# Editing a nanobody against a RelE family toxin, one step at a time

The target is a type II toxin-antitoxin system RelE family toxin from *Dolichospermum*.

Target sequence: MNEGKQYKLKIKKSARKELLKLQPKFFKQVMSKIITLLDNPQPQDYKSLKGCPDLYRVDQGEFRIIYTIQEEEIEIFRVGKRNDDEVYENL

Starting nanobody, numbered sequentially along the chain: QVQLQESGGGLEQPGGSLRLSCATSGVDFDLSEVGWYRQAPGKQRELVATFLLSGRPKYADFVEGRFTISRDNAKNTVYLQMNGLRPEDTAVYYCHAAKFRFSTLGTRDYWGQGTQVTVSS

Predicted complex (target, then binder):
């Protein structure tokens, strides 16, 4: 019963930079997945992060999309490859 | 590298107030939990208040509205305003940062040296 309910989309500055580094094919795939979260914030493939109680994860191919859900807002926290070494840890 | 430096501890009377400060370096407040833990002698270190990765503040139940966490992103500083102090608040208070690590989907913890808060009985 989500008729009429809309989530606002926010994207953290760090996630915007990560998204803009993606090749166009992957950008389209990842952004399409992100857009579906606005209709269903907890899709079948979502996971909670045990060490980070307010973060969720979904995957799109090799990419992880880390996000938060608050009231009527979805905020994209990070985007990166599932198998990347810790390149993002040094940013 | 991450550095956390607390200040503002001291001796107070019951009902008194203290303001703790934590100067941080190497911590991005958008990508880290930053807050306060405490440890009384013989007890485990316990959460007092923190900013979660979402930016939302979280308080331990024992705070009961007496403490307020705040931060100044421009100064890279996190504060704990402590009002209504009680003898059971006596502890070493530690600044804590939990830096999110994408590779593990978890956090790496960093601790300050602590500042003593003593509330006379």
């Amino acid at each position: 019963m989500n008729e009429g309910k809309q989530y606002k989309l926010k994207i953290k500055k760090s996630a915007r930079k990560e998204l803009l580094k993606l090749q166009p094919k992957f950008f389209k795939q990842v952004m399409s997945k992100i857009i579906t979260l606005l209709d269903n914030p907890q899709p079948q493939d979502y996971k909670s992060l045990k060490g980070c109680p307010d973060l969720y994860r979904v995957d799109q191919g090799e990419f992880r999309i880390i996000y938060t859900i608050q009231e009527e807002e979805i905020e994209i926290f990070r985007v990166g490859k599932r198998n990347d070494d810790e390149v993002y840890e040094n940013l | 590298q991450v550095q956390l430096q607390e200040s503002g501890g001291g001796l107070e009377q019951p009902g008194g107030s203290l303001r703790l400060s934590c100067a941080t370096s190497g911590v991005d407040f958008d990508l880290s939990e930053v807050g306060w833990y405490r440890q009384a002698p013989g007890k485990q270190r316990e959460l007092v208040a923190t900013f979660l990765l979402s930016g939302r503040p979280k308080y331990a139940d024992f705070v009961e509205g007496r403490f307020t966490i705040s931060r100044d992103n421009a100064k890279n500083t996190v504060y704990l305003q402590m009002n209504g102090l009680r003898p059971e608040d006596t502890a070493v208070y530690y600044c804590h940062a939990a830096k999110f690590r994408f590779s593990t989907l978890g956090t790496r913890d960093y601790w300050g040296q602590g500042t003593q808060v003593t509330v006379s009985s």

Every structure and every outcome below is computed; nobody has measured binding for any of these designs, so read each verdict as a prediction.

## Step 1: R108E

This edit swaps a positive side chain for a negative one near the end of CDR3. It is predicted to be damaging. In the starting design, which is the first reference, the binder's Arg108 has no steady contact with the target, and the model of the Glu108 version doesn't settle into a reliable pose. The contacts therefore don't explain the loss. The reference stays as it was.

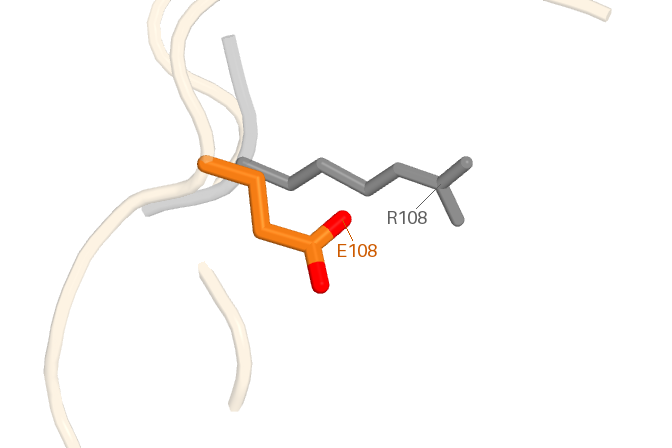
Close-up of R108E, with the old side chain in gray and the new one in orange; target residues would be blue, but none is close enough to be drawn. Here and below, any dashes link polar atoms that lie close in one sampled model; only those that persist from model to model count as bonds in the text.

## Step 2: L105E

Also in CDR3, L105E puts a charged side chain where a greasy one was. The edit is predicted to be strongly deleterious. Leu105 sits against the target's Leu49, Arg57 and Arg64; with Glu105, the binder can't be placed with confidence. A negative charge near two arginines sounds attractive, so this is a useful warning. One plausible reason is that the cost of burying a full charge beside Leu49 outweighs the attraction. The starting design remains the reference.

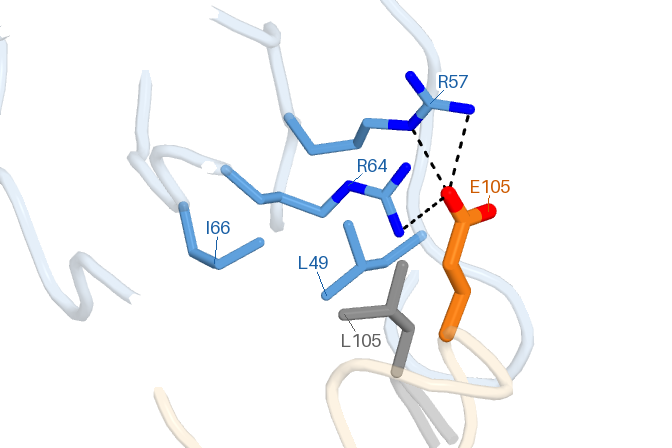
Close-up of L105E with the target's Leu49, Arg57, Arg64 and Ile66.

## Step 3: F100I

Here an aromatic side chain in CDR3 becomes a smaller, branched aliphatic one. F100I comes out far behind in the prediction. Phe100 touches six target residues: Leu49, Cys52, Leu55, Ile66, Phe77 and Arg78. Isoleucine is still greasy, but the modelled pose is no longer dependable. Probably it is too small, and lacks the flat ring, to cover so broad a patch. The reference is unchanged.

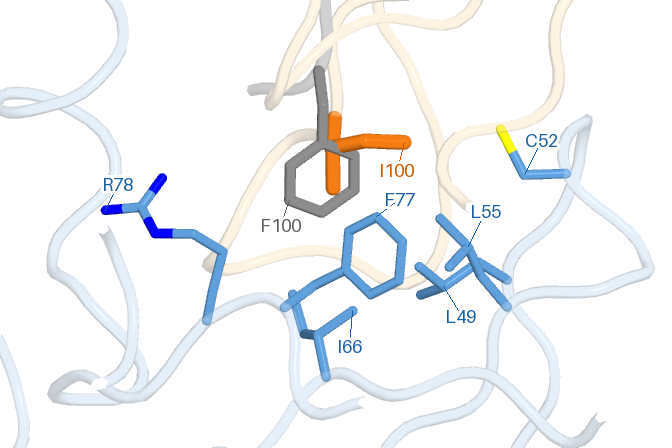
Close-up of F100I with the target's Leu49, Cys52, Leu55, Ile66, Phe77 and Arg78.

## Step 4: L105W

Back at position 105, this edit goes for bulk, replacing leucine with tryptophan. It is predicted to be strongly damaging. Leu105 fits against the target's Leu49, Arg57 and Arg64, and no trustworthy pose shows Trp105 doing the same. Since tryptophan is greasy too, size is the likelier problem: the space here may not admit such a large ring system. The starting design is still the one to beat.

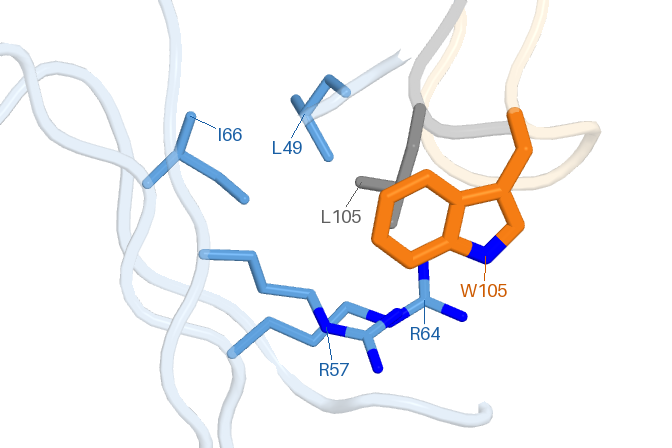
Close-up of L105W, laid onto the earlier design's pose, with the target's Leu49, Arg57, Arg64 and Ile66.

## Step 5: L52Y/R101D

Two edits arrive together: L52Y in CDR2 and R101D in CDR3. The pair is predicted to be strongly deleterious. In the reference, Leu52 rests on the target's Asp54, while Arg101 only grazes Glu89. Neither new side chain has a reliable modelled position. Asp101 would bring a negative charge towards the negative Glu89, which may contribute, but the step can't separate that from the effect of Tyr52. Neither edit is kept.

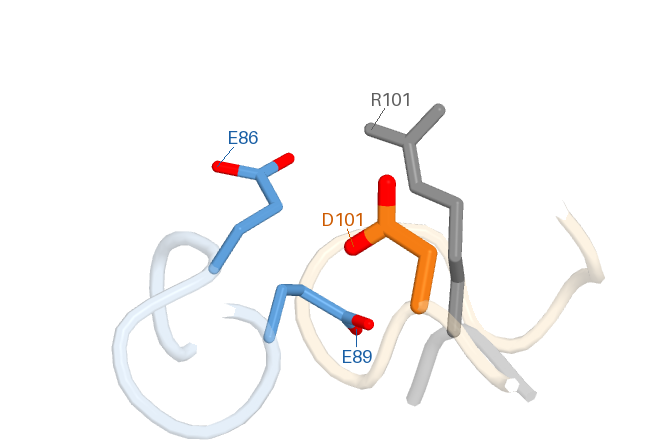
Close-up of R101D, laid onto the earlier design's pose, with the target's Glu86 and Glu89.

## Step 6: T107H

T107H replaces a small polar side chain in CDR3 with a larger ring. In the prediction it falls far behind. Thr107 has only light contact with the target's Gly51 and Cys52, and the His107 model gives no pose worth interpreting. Histidine's extra size may be hard to fit, yet such slight contacts don't really account for so large a loss. The reference holds.

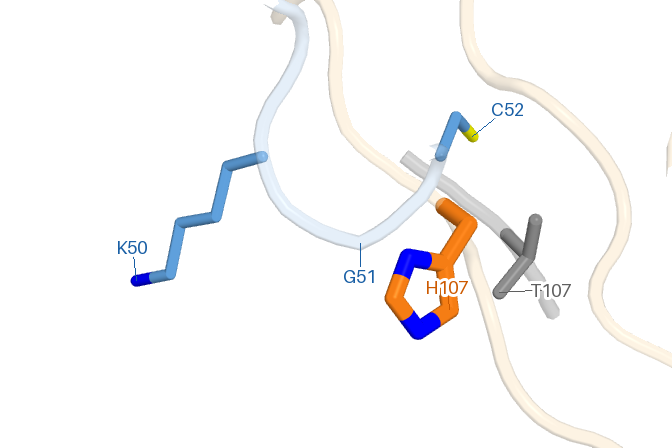
Close-up of T107H with the target's Lys50, Gly51 and Cys52.

## Step 7: R56Y/L105S

This step joins R56Y in CDR2 with L105S in CDR3. Together they are predicted to be strongly damaging. Arg56 lies against the target's Gln70, and Leu105 against Leu49, Arg57 and Arg64; after the edits, neither set of contacts can be confirmed. Serine is much smaller than leucine and may leave a gap at 105, although the share belonging to Tyr56 is unknown. Both edits are dropped.

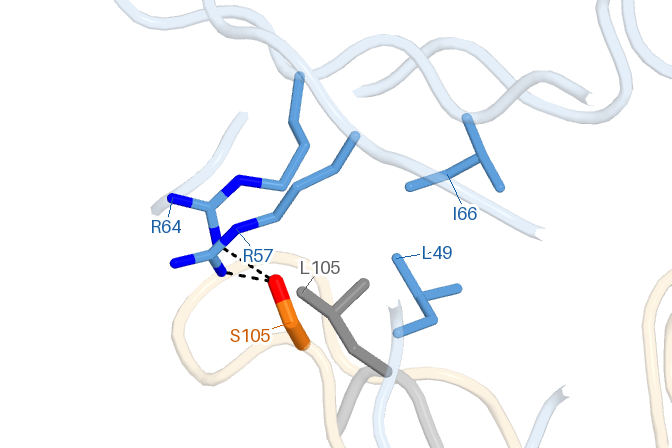
Close-up of L105S with the target's Leu49, Arg57, Arg64 and Ile66.

## Step 8: F102V/L105A

Both edits trim CDR3: F102V removes a ring and L105A shortens a leucine. The combination is predicted to be strongly deleterious. Phe102 covers the target's Arg64, Ile66, Arg78, Val79 and Gly80, and its backbone hydrogen-bonds to Glu89. Leu105 adds its contacts with Leu49, Arg57 and Arg64. With both side chains cut back, the pose becomes uncertain, probably because too much contact surface is lost at once. Which cut hurts more can't be told, and the starting design stays in place.

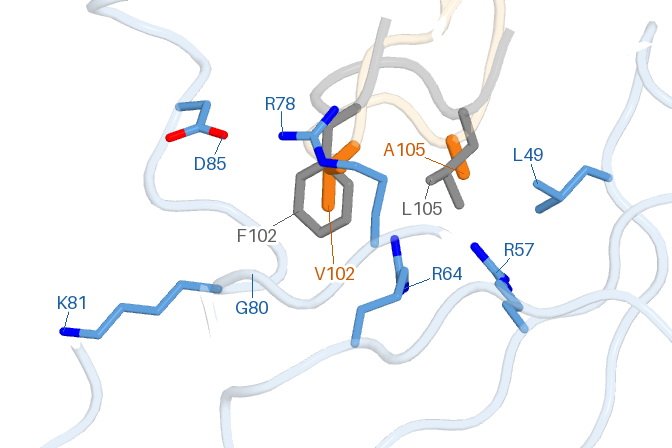
Close-up of F102V and L105A with the target's Leu49, Arg57, Arg64, Arg78, Gly80, Lys81 and Asp85.

## Step 9: D30I/R56Y

D30I turns a negative CDR1 residue greasy, and R56Y again places tyrosine in CDR2. This pair, too, comes out far behind in the prediction. Asp30 is only lightly in touch with the target's Lys12 and Phe77, while Arg56 sits on Gln70. Neither replacement has a dependable pose. Losing a negative charge near the positive Lys12 is a possible cause, but the two edits aren't separated here. The reference carries on unchanged.

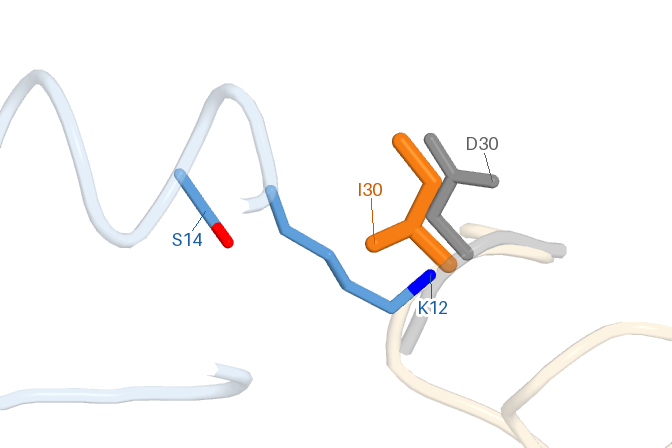
Close-up of D30I, laid onto the earlier design's pose, with the target's Lys12 and Ser14.

## Step 10: L53F

In CDR2, L53F exchanges an aliphatic side chain for an aromatic one. It is predicted to be advantageous. Leu53 packs against the target's Cys52, Leu55 and Phe77; Phe53 keeps all three contacts, and the backbone of residue 53 now hydrogen-bonds to Asp54. The larger aromatic surface probably suits this greasy patch. L53F is carried forward, and the design containing it becomes the reference.

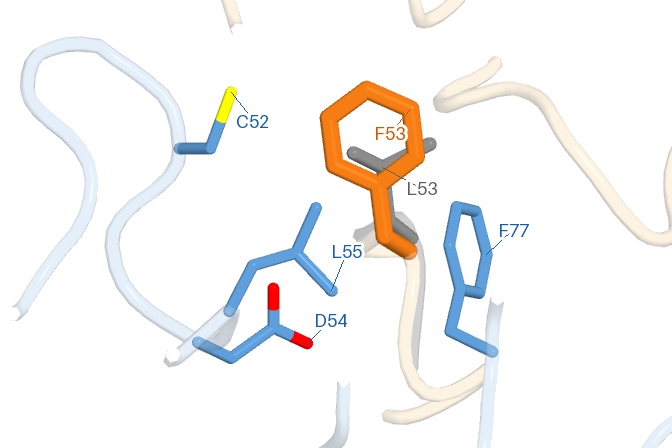
Close-up of L53F with the target's Cys52, Asp54, Leu55 and Phe77.

## Step 11: D30I

Now D30I is tried alone, on the Phe53 background. The edit is predicted to be strongly damaging. Asp30 makes only slight contact with the target's Lys12 and Phe77, and the isoleucine version again lacks a reliable pose. So D30I is enough to cause a large predicted loss without R56Y. The missing negative charge near Lys12 remains a reasonable explanation, though contacts this light leave room for doubt. Asp30 stays.

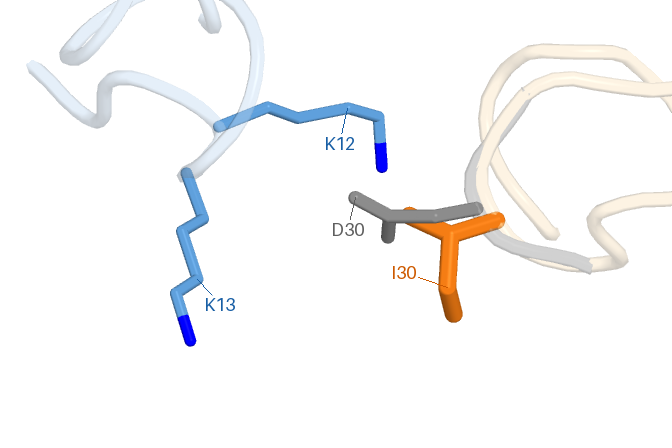
Close-up of D30I with the target's Lys12 and Lys13.

## Step 12: S54P

S54P replaces a small polar CDR2 residue with a rigid ring. It is predicted to be strongly deleterious. Ser54 hydrogen-bonds to the target's Asp54 through both its backbone and its side chain, and it also touches Thr68. Proline has no side-chain hydroxyl and no backbone NH to offer, so it probably can't reproduce that bonding; its model gives no clear pose to check. The Phe53 design remains the reference.

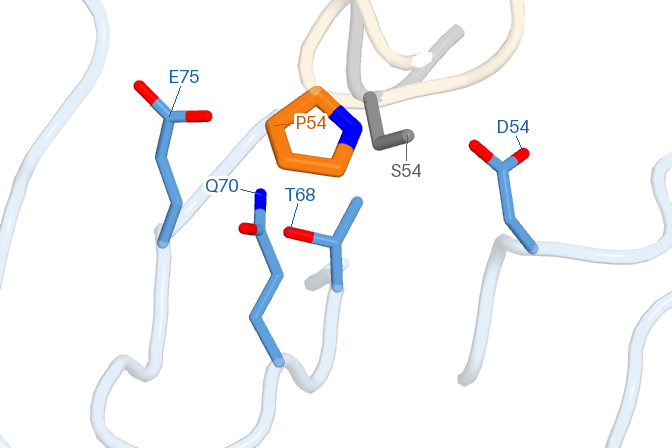
Close-up of S54P, laid onto the earlier design's pose, with the target's Asp54, Thr68, Gln70 and Glu75.

## Step 13: L31M/L52A

L31M swaps one greasy CDR1 side chain for another, and L52A shrinks a CDR2 leucine. Together they are predicted to be neutral. Leu31 contacts the target's Ser14 and Phe77, whereas Met31 contacts Phe77 and Arg78. Ala52 scarcely reaches Asp54, which Leu52 had packed against. Nearby, the binder's Ser54 gains contact with Gln70 but loses its side-chain hydrogen bond to Asp54. These gains and losses may roughly cancel. With no clear advantage, the pair isn't adopted.

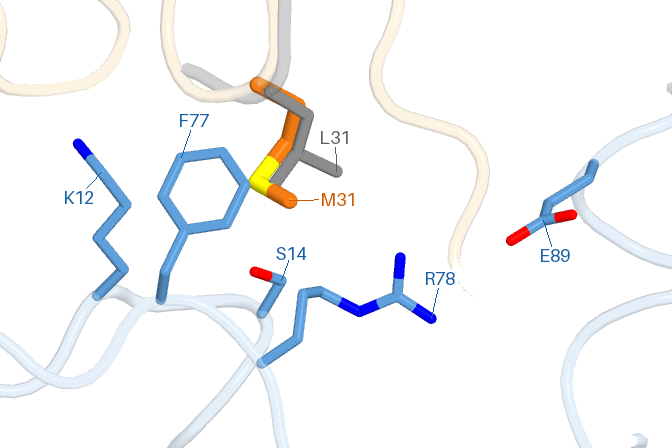
Close-up of L31M with the target's Lys12, Ser14, Phe77, Arg78 and Glu89.

## Step 14: E33M/L105Q

E33M removes a negative charge from CDR1, and L105Q makes the CDR3 position polar but uncharged. The pair is predicted to be beneficial. Glu33 sat near the target's Asp54, a like charge; Met33 instead packs on Pro53. Gln105 keeps the contacts with Leu49, Arg57 and Arg64 and adds a hydrogen bond to Arg57. Relief from repulsion and the new bond could both help, but their shares are unknown. Both edits join the reference.

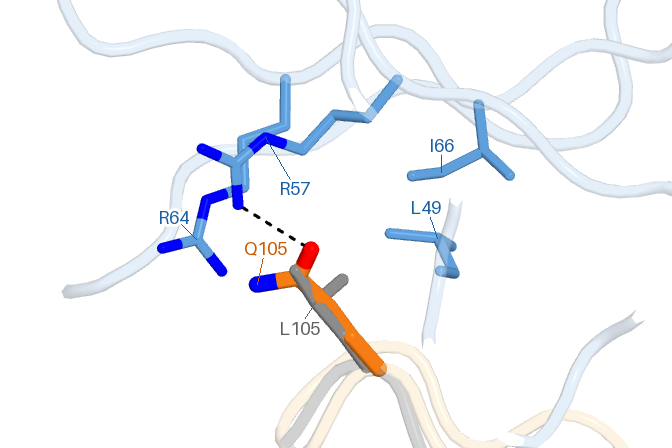
Close-up of L105Q with the target's Leu49, Arg57, Arg64 and Ile66.

## Step 15: L31H

L31H puts a polar ring in CDR1 in place of leucine. This edit comes out ahead in the prediction. Leu31 packs against the target's Lys12 and Phe77. His31 stays on Phe77, moves from Lys12 to Arg78, and hydrogen-bonds to Ser14. A side chain that is both aromatic and polar probably suits this mixed surface better than a purely greasy one. His31 is carried forward in the new reference.

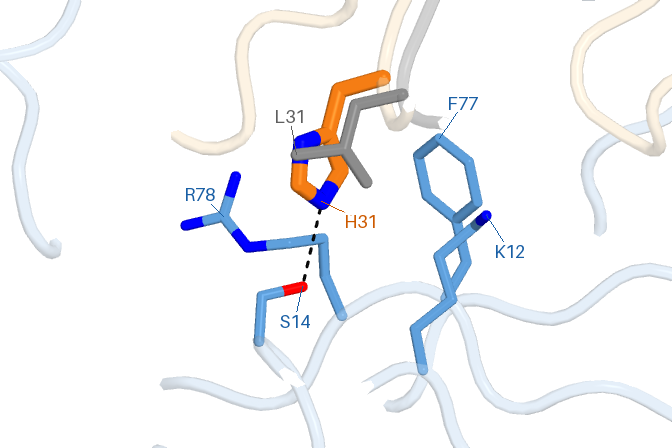
Close-up of L31H with the target's Lys12, Ser14, Phe77 and Arg78.

## Step 16: F53Y/S54M

Both edits fall in CDR2: F53Y adds a hydroxyl to the ring, and S54M replaces a small polar side chain with a long greasy one. They are predicted to be strongly damaging together. Tyr53 retains every contact Phe53 had. Met54 keeps the backbone hydrogen bond to the target's Asp54 but loses the side-chain one, and it spreads over Leu55, Thr68, Glu75 and Phe77. That lost bond may matter, yet the contacts don't fully explain the size of the drop, especially as Ser103 gains hydrogen bonds to Asp85. The reference is kept.

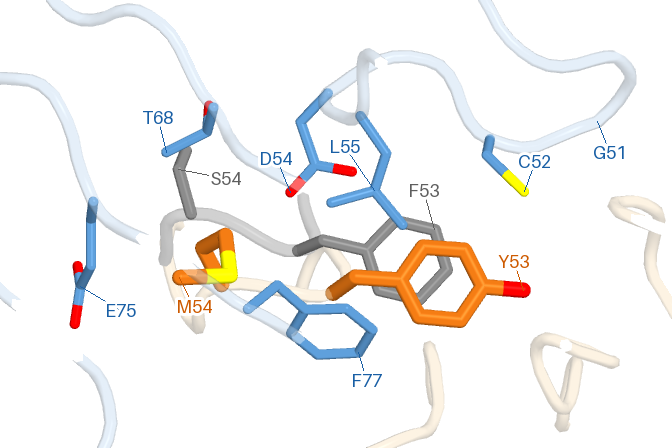
Close-up of F53Y and S54M with the target's Gly51, Cys52, Asp54, Leu55, Thr68, Glu75 and Phe77.

## The final design

The best design is the one reached at step 15, carrying L31H, E33M, L53F and L105Q. It is predicted to be far better than the starting nanobody, with a confidently modelled interface.

Final nanobody: QVQLQESGGGLEQPGGSLRLSCATSGVDFDHSMVGWYRQAPGKQRELVATFLFSGRPKYADFVEGRFTISRDNAKNTVYLQMNGLRPEDTAVYYCHAAKFRFSTQGTRDYWGQGTQVTVSS

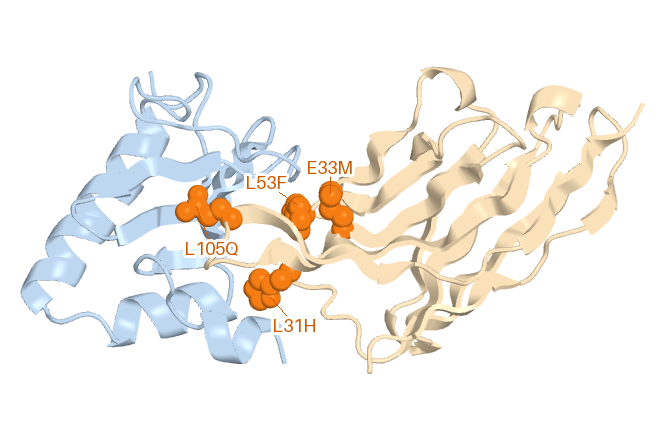
The whole final complex, with the target in pale blue, the binder in pale orange and the side chains that differ from the start as orange spheres.

## What this target wants from a binder

The predictions favor an aromatic core. Phe100 and Phe53 cover the greasy patch around the target's Cys52, Leu55 and Phe77, and replacing Phe100 with isoleucine is costly. Phe102 has broad contacts of its own, but it was only trimmed along with Leu105, so its importance is likely rather than shown.

Around that core, polarity needs to be placed with care. Position 105 favors a mid-sized, uncharged side chain that can meet Arg57: glutamine does well, though alongside Met33, while glutamate and tryptophan fare badly alone, and serine and alanine fare badly in pairs. Position 31 favors histidine, which combines a ring with a hydrogen bond to Ser14. Position 54 favors a small hydroxyl side chain facing Asp54; proline is costly, and methionine fails together with Tyr53.

On charge, it seems wise to keep Asp30 near Lys12 and to avoid negative side chains near Asp54 and Glu89, although the evidence for those last two comes from paired edits. Arg108 and Thr107 are also best left alone, even though their contacts don't show why.